# Side-chain swaps in a nanobody against an F5/8 type C domain

The target was an F5/8 type C domain-containing protein from Pseudomonadota, possibly a single domain of it. Its binding site consisted mostly of loops, bordered by a few strand residues.

Target sequence: MHEKLRKKIMPSATGTAMPVPANTIDIIQHAEVIATSESESRPLDNIVDGSTGPGSSQWVAGSTGPQSLIFKFDAPQNITGIIYEIEEQEIARTQEVCFEVSTDSGAHFREILRHEYNFSPNGSTFQREELKLDLPRITDLKMTIKPDKGNLDCVAKLNYIAFQM

Starting nanobody: QVQLVESGGGLVQAGGSLRLSCAASGSISSYYIMGWYRQAPGKQRELVATIFPSGSTLYADSVKGRFTISRDNAKNTVYLQMNSLKPEDTAVYYCRHQDVSRPGGEPYWGQGTQVTVSS

Predicted structure:
């Protein structure tokens, strides 16, 4: 049986892998992922293909500026951690990532985390975050990536994401 | 300091082609983005096409398949080949250069070149 990521692409407005720890949610089996865009050559599937670490496959946005990914779980999940990785090797930029969650099927979201990271070709080019959380009964998780706080016209990227239960 | 000079604009009938050039001079780093933006009367300036340090390109949806951005590194010049032009492409076209070796750099802009597409 070939398992494939259930995904939908929603255009945004003008606008607008290391080894996986045991007990992560199988996103392919248990969620639908809704994204604001994807590039033709580096689609959303690349965030769940099992590749991690520097040089791993990436989702790359199909348009510049902020992007959102919504993970809609088939059943409510208790999330105890988020792991994600982003690589940027060619430009300096100040990225902002925001996570929001819903317990009511996406009717209301609340922010749980906002994080900045500076990429530079001559410095830090690879980000891995391992976040410890206590989030019961989550129906939806939204990740918003602003690729540059200074509004450089560049694209969001994401190599890997996993949710621990 | 970077100076940018655009050329190649003009009047053309719908369905025609133009090629814009943007020559950069001054203190140019190894890590920069070059791009084309346009502004029609009464509208905000919008991204048309960008070329990244790797040579990767990005296009606005409204121009995909019709416009091609390219770069000649020996001349520090970026080109925009515009085919199958439509009246909606009428705008002042601006070249932008930005050093991306460090975060927070200010962009440099050219003076702009007028492109007018008659129906």
């Amino acid at each position: 049986m070939h398992e494939k990521l259930r995904k939908k692409i929603m255009p945004s407005a003008t606008g607008t892998a290391m080894p996986v720890p045991a007990n992560t949610i199988d996103i392919i089996q248990h969620a639908e992922v809704i994204a604001t865009s994807e590039s033709e050559s580096r689609p959303l599937d690349n965030i769940v293909d099992g590749s991690t670490g520097p040089g791993s496959s990436q989702w790359v946005a199909g348009s510049t500026g902020p992007q959102s990914l919504i993970f809609k779980f088939d059943a409510p999940q208790n999330i105890t951690g988020i792991i994600y990785e982003i690589e940027e090797q060619e430009i300096a930029r100040t990225q902002e990532v925001c996570f929001e969650v819903s317990t009511d099927s996406g009717a209301h979201f609340r922010e749980i985390l906002r994080h900045e990271y500076n990429f530079s070709p001559n410095g830090s080019t690879f980000q891995r975050e391992e976040l410890k959380l206590d989030l019961p009964r989550i129906t939806d998780l939204k990740m918003t990536i602003k690729p540059d706080k200074g509004n450089l016209d560049c694209v969001a990227k994401l190599n890997y994401i996993a949710f621990q239960m | 300091q970077v100076q940018l000079v655009e050329s190649g604009g003009g009047l053309v009938q719908a369905g025609g082609s133009l090629r814009l050039s943007c020559a950069a001079s001054g203190s140019i780093s190894s890590y920069y983005i070059m791009g084309w933006y346009r502004q029609a009367p009464g509208k905000q300036r919008e991204l048309v096409a960008t070329i990244f340090p790797s040579g990767s390109t990005l296009y606005a949806d409204s121009v995909k398949g019709r416009f091609t951005i390219s770069r000649d590194n020996a001349k520090n010049t970026v080109y925009l080949q515009m085919n199958s032009l439509k009246p909606e492409d009428t705008a002042v076209y601006y070249c932008r250069h930005q050093d991306v070796s460090r975060p927070g750099g200010e962009p440099y802009w050219g003076q702009g070149t007028q492109v007018t597409v008659s129906s």

Numbering runs sequentially along each chain, without an antibody scheme. Nothing was measured in a lab: all structures were predicted, and each effect was judged from the computed interface.

In the starting model, the nanobody's Ile33 and Val100 lay against the target's hydrophobic Ile91 and Leu152. Nearby, target Glu90 hydrogen-bonded to CDR2, while target Asp153 engaged the nanobody's framework residues Tyr37 and Arg96. Each design was built from, and compared with, the best one so far, called the parent.

## V100Y

Swapping Val100 in CDR3 for tyrosine made the modelled interaction much weaker. The valine had rested against target Ile91 and Leu152, its backbone hydrogen-bonded to that of target Ala92. The variant could not be placed reliably, but a bulky ring plausibly would not fit where the backbones came so close.

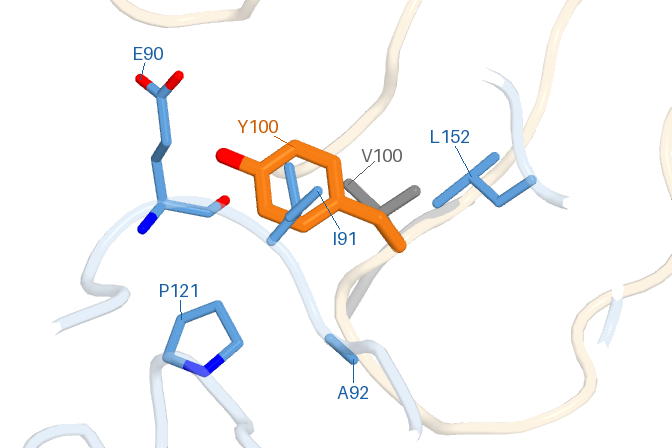
V100Y is overlaid on the parent's pose, with the old side chain gray, the new one orange and target residues, including Ile91, Ala92 and Leu152, blue. Dashes in these pictures mark polar contacts in a single prediction; the text counts only contacts that most of the models share.

## S101D

Aspartate at the next position was predicted to be strongly deleterious. Ser101 had only grazed target Ala92, Ser120 and Pro121, and no dependable pose emerged after the swap. Such light contacts explain little, though the added charge or an altered loop shape may have mattered.

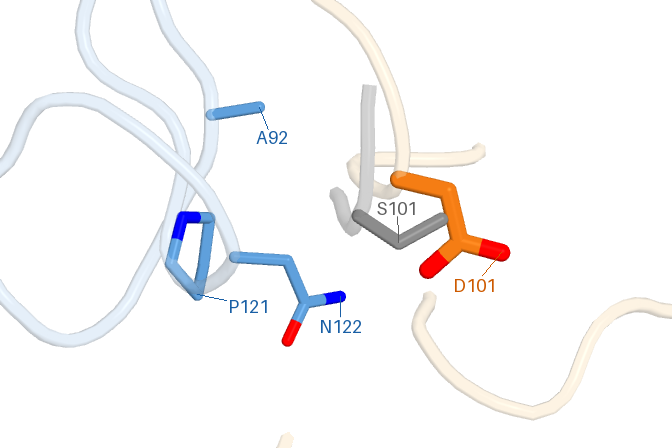
S101D is shown with target Ala92, Pro121 and Asn122.

## V100I

Isoleucine in place of Val100 was predicted to be severely damaging. It retains valine's branched, hydrophobic character and adds just one carbon, yet the binding mode became uncertain. This suggested very little spare room beside target Ile91 and Leu152.

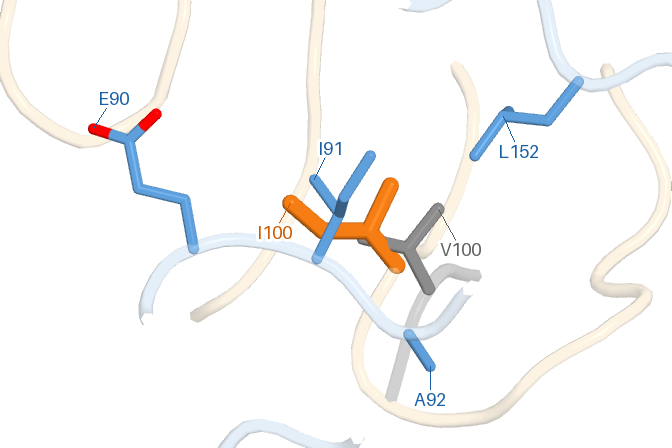
V100I is shown with target Glu90, Ile91, Ala92 and Leu152.

## S54P

With proline at position 54 in CDR2, the modelled interaction got weaker. Ser54 had hydrogen-bonded to target Glu90 through both backbone and side chain. Proline has neither an amide hydrogen nor a hydroxyl to donate, a likely explanation, although there was no reliable pose to check it against.

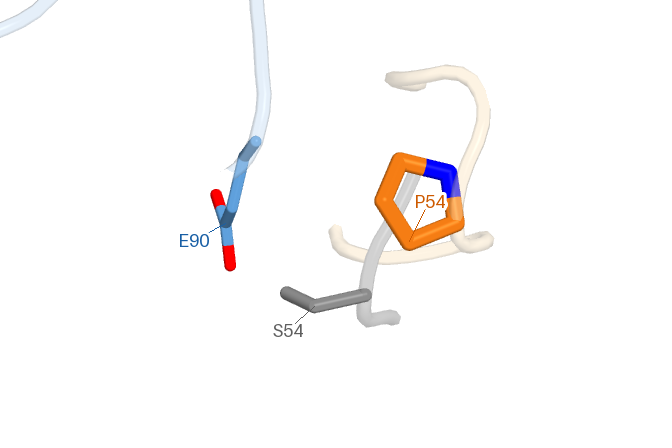
S54P is shown beside target Glu90.

## S101T

The swap of Ser101 to threonine greatly weakened the modelled interaction. Threonine keeps the hydroxyl and adds no charge, but the complex still could not be modelled with confidence. Since serine had scarcely met the target, the loop itself may have needed a small, unbranched residue.

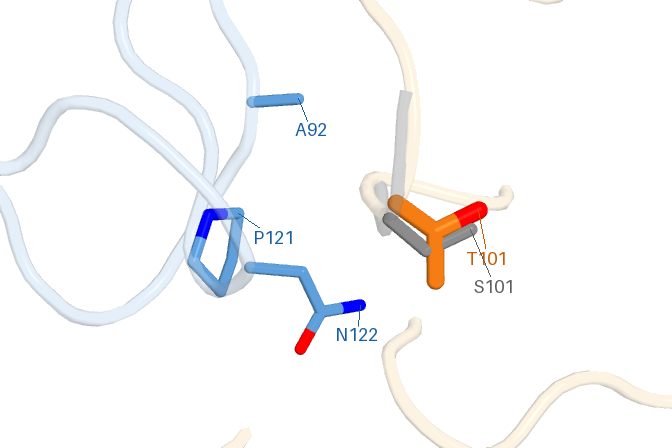
S101T is shown with target Ala92, Pro121 and Asn122.

## L58V/S101P

Valine at 58 together with proline at 101 was predicted to be highly deleterious. Leu58 in CDR2 had touched target Thr64 and Val155, and the new contacts could not be established. Earlier results at 101 cast suspicion on the proline, but this design did not separate the swaps.

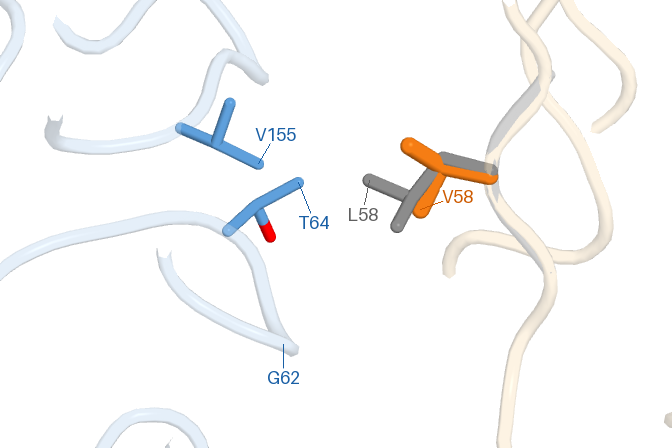
L58V is overlaid on the parent's pose, near target Gly62, Thr64 and Val155.

## Y31H/S54Y

Histidine at 31 together with tyrosine at 54 made the modelled interaction stronger, and this design became the parent. In CDR1, His31 kept the old tyrosine's contact with target Pro121 and added a hydrogen bond to the backbone of target Glu90.

Tyr54 preserved the backbone hydrogen bond to Glu90, packed against that residue and hydrogen-bonded to the backbone of target Gln89. The nanobody's Phe52 also gained contact with target Ile91. Both new rings could combine packing with polar bonding, so neither swap could be credited alone.

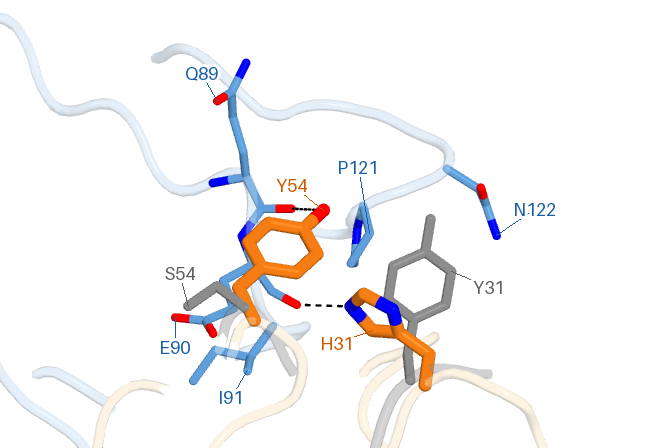
Y31H/S54Y is shown with target Gln89, Glu90, Ile91 and Pro121.

## F52W/P53Y

Tryptophan at 52 and tyrosine at 53 were jointly predicted to be very damaging. Phe52 had leaned on target Ile91 and Cys154, and Pro53 on Glu90 and Ile91. No trustworthy pose resulted. Larger rings may have crowded this patch, or CDR2 may have depended on proline's rigidity.

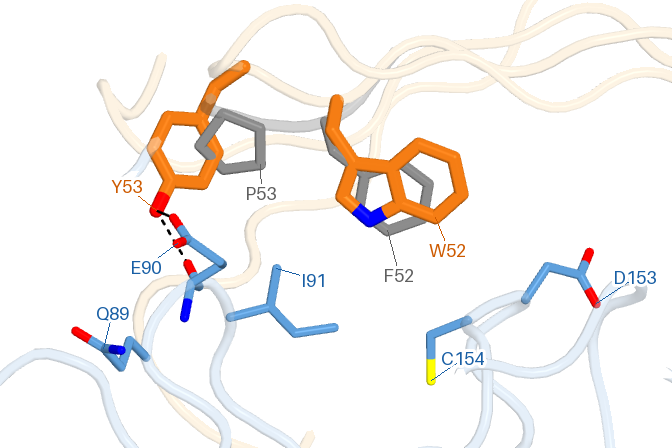
F52W/P53Y is shown with target Glu90, Ile91 and Cys154.

## F52H/R96K

The modelled interaction got weaker when Phe52 became histidine and Arg96 became lysine. Lys96 formed a salt bridge with target Asp153, which arginine had only brushed in this parent. His52 stayed against target Cys154 but exchanged Ile91 for Glu90, and the nanobody's Ser101 lost a backbone hydrogen bond to target Ser120. These losses may have outweighed the salt bridge.

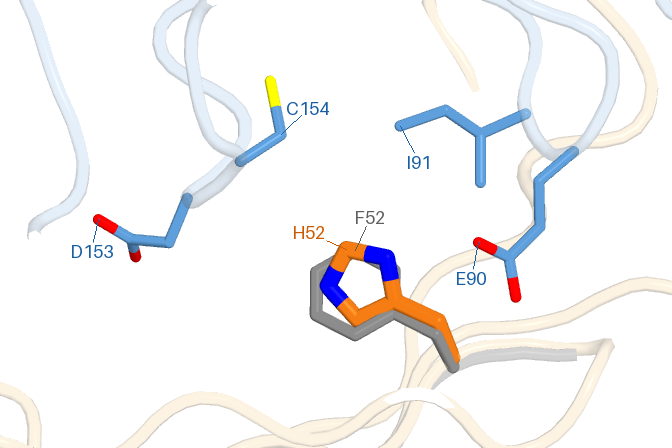
F52H is shown with target Glu90, Ile91, Asp153 and Cys154.

## P107D

Replacing Pro107 in CDR3 with aspartate was predicted to be beneficial, and the swap was carried forward. Neither residue touched the target consistently, so direct contact did not explain the gain.

Elsewhere, the nanobody's Arg96 and Gln98 gained hydrogen bonds to the backbones of target Asn151 and Asp153, respectively. Its Leu58 shifted from target Thr64 to Ser63, while its Ile33 lost contact with target Leu152 and its Phe52 with target Ile91. Removing proline may have let CDR3 settle differently.

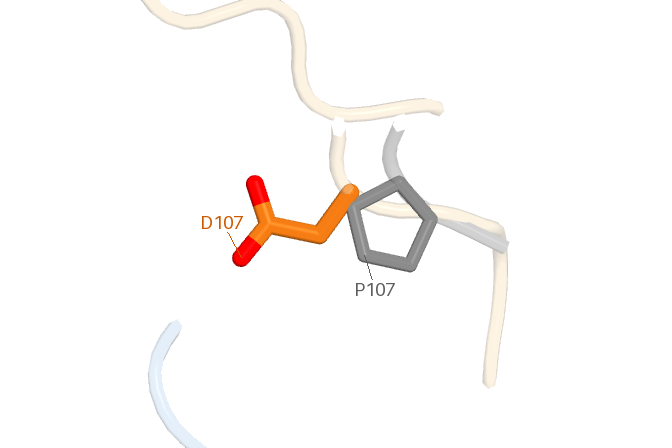
P107D is shown with no target residue near enough to draw.

## L58V

On its own, valine at 58 was predicted to be neutral, and the parent kept leucine. Leu58 had touched target Ser63, whereas valine met both Ser63 and Thr64. The nanobody's Ile33 regained target Leu152, but its Gln98 lost packing and hydrogen bonding with target Asp153, changes that perhaps cancelled out.

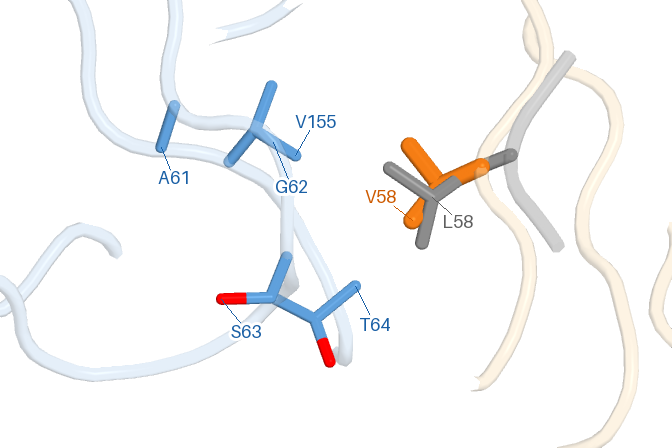
L58V is shown with target Gly62, Ser63, Thr64 and Val155.

## Y54H

Swapping Tyr54 for histidine weakened the modelled interaction. Histidine retained the packing and backbone hydrogen bond with target Glu90 but lost tyrosine's contacts with Gln89, probably because it is shorter. The nanobody's Tyr37 also lost packing against target Asp153, and its Gln98 lost a hydrogen bond to the same residue.

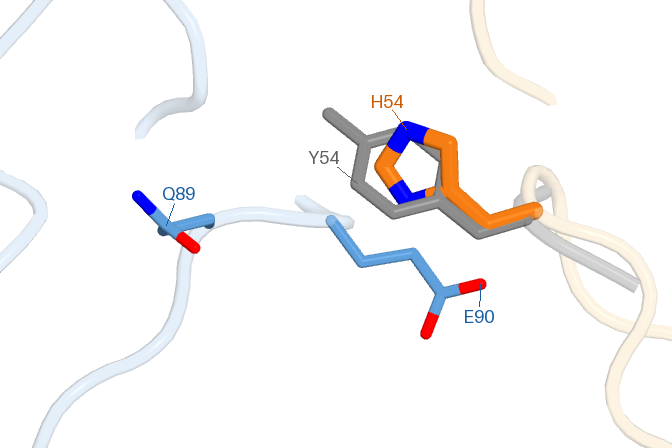
Y54H is shown with target Gln89 and Glu90.

## V100I on the Y31H/S54Y/P107D parent

In this background, isoleucine at 100 was again predicted to be strongly deleterious. Valine had still held target Ile91, Ala92 and Leu152, and the variant again lacked a credible pose. The swaps accumulated elsewhere had apparently not loosened this fit.

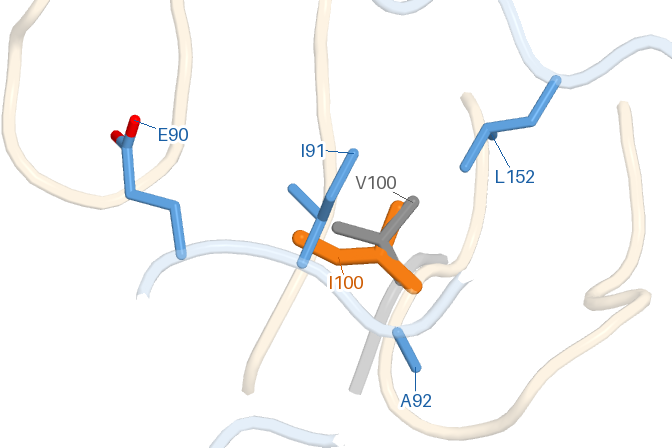
V100I is shown among target Glu90, Ile91, Ala92 and Leu152.

## P103I

Isoleucine in place of Pro103 in CDR3 was predicted to be advantageous, giving a new parent. Proline had touched only target Ala92. Isoleucine kept that contact and extended to the target's strand residues Arg93 and Asn118. Even polar residues offer carbon-rich surfaces, and the projecting hydrophobic side chain probably helped by covering them.

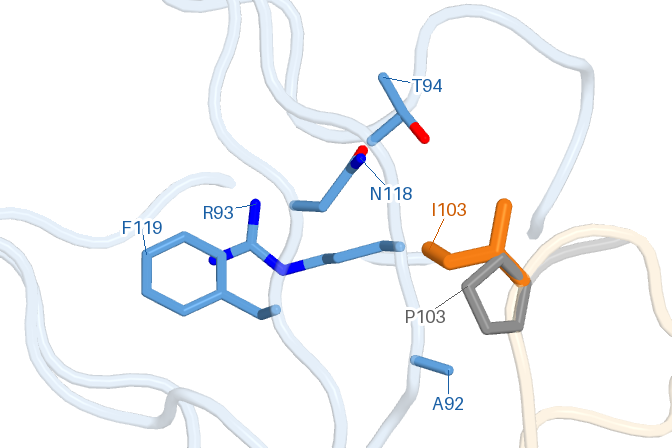
P103I is shown with target Ala92, Arg93, Thr94, Asn118 and Phe119.

## Q98M

The modelled interaction became far weaker with methionine at 98 in CDR3. Gln98 had packed against target Leu152 and Asp153 while hydrogen-bonding to the backbones of Asn151 and Asp153. The variant's placement was uncertain, but methionine is similar in size and lacks the amide, which pointed to those bonds as the important feature.

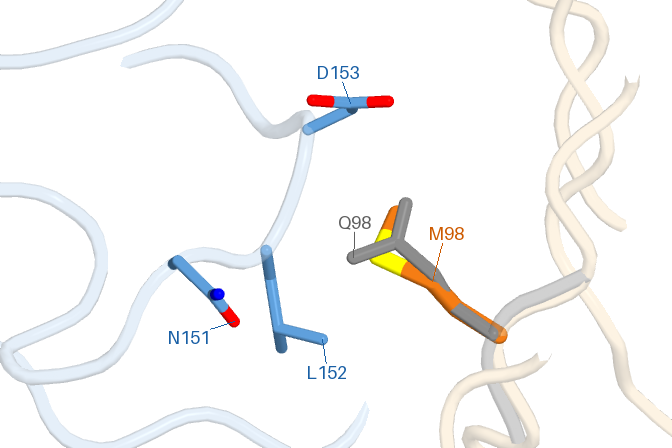
Q98M is overlaid on the parent's pose, beside target Asn151, Leu152 and Asp153.

## L58V on the parent carrying P103I

Valine at 58 was predicted to be tolerated, with no clear gain, and was not kept. Leucine had spanned target Gly62, Ser63 and Thr64, while valine reached only Thr64. The nanobody's Gln98 also lost its bond to the backbone of target Asp153. The extent of packing at 58 seemed to matter little.

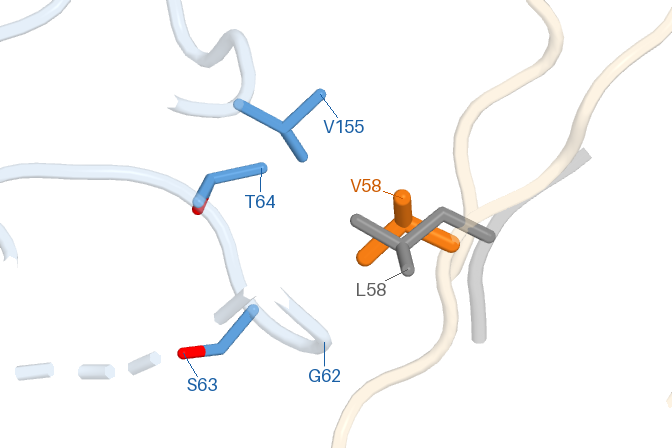
L58V is shown beside target Gly62, Ser63, Thr64 and Val155.

## Y54N

Asparagine at 54 was predicted to be severely damaging. Tyr54 had lain against target Glu90 and bonded to it through the backbone, and the swap left no convincing pose. Loss of the ring's packing may have contributed, though serine had supported a pose in the starting design, so size was probably not the whole explanation.

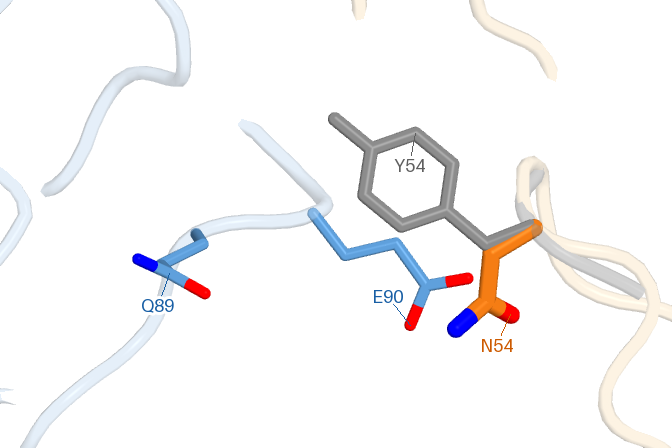
Y54N is shown with target Gln89 and Glu90.

## Y31H/S54Y/P103I/P107D

The best design overall carried Y31H/S54Y/P103I/P107D. Its modelled interaction was much stronger than the starting nanobody's, although the interface was predicted with only moderate confidence.

Final sequence: QVQLVESGGGLVQAGGSLRLSCAASGSISSHYIMGWYRQAPGKQRELVATIFPYGSTLYADSVKGRFTISRDNAKNTVYLQMNSLKPEDTAVYYCRHQDVSRIGGEDYWGQGTQVTVSS

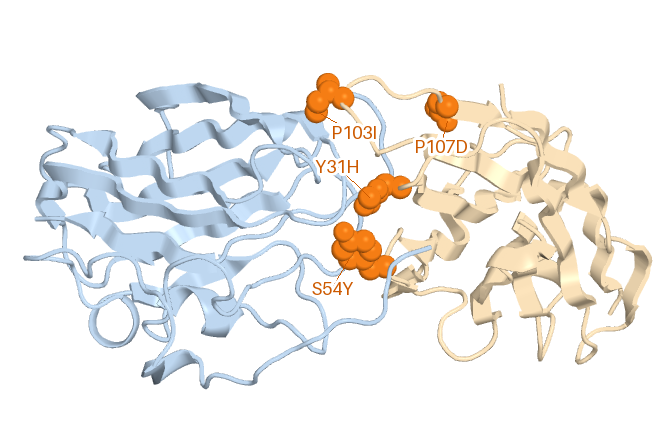
The whole final complex is shown with the target pale blue, the nanobody pale orange and the side chains that differ from the start as orange spheres.

## What this target wants from a binder

The predictions favored a closely fitted hydrophobic center, with the binder's Ile33, Pro53 and Val100 against target Ile91, and its Phe52 against target Cys154. Val100 also covered target Leu152 and paired with the backbone of Ala92. Beside this center, the target's Asn151 to Asp153 loop was met by polar partners: the binder's Tyr37, a positive charge at 96 and the amide of Gln98.

Around the edges, the models preferred tyrosine at binder position 54 against target Glu90, and isoleucine at 103 against target Arg93 and Asn118. Aspartate at 107 appeared to help indirectly, histidine at 31 was never tested alone, and either leucine or valine served at 58.

The predictions argued against enlarging the binder's Val100, replacing its Ser101, removing the amide at 98, or putting proline, histidine or asparagine at 54. They also disfavored F52W/P53Y and F52H/R96K, though only as pairs. In CDR3, even a single added carbon at 100 or 101 carried a large predicted cost.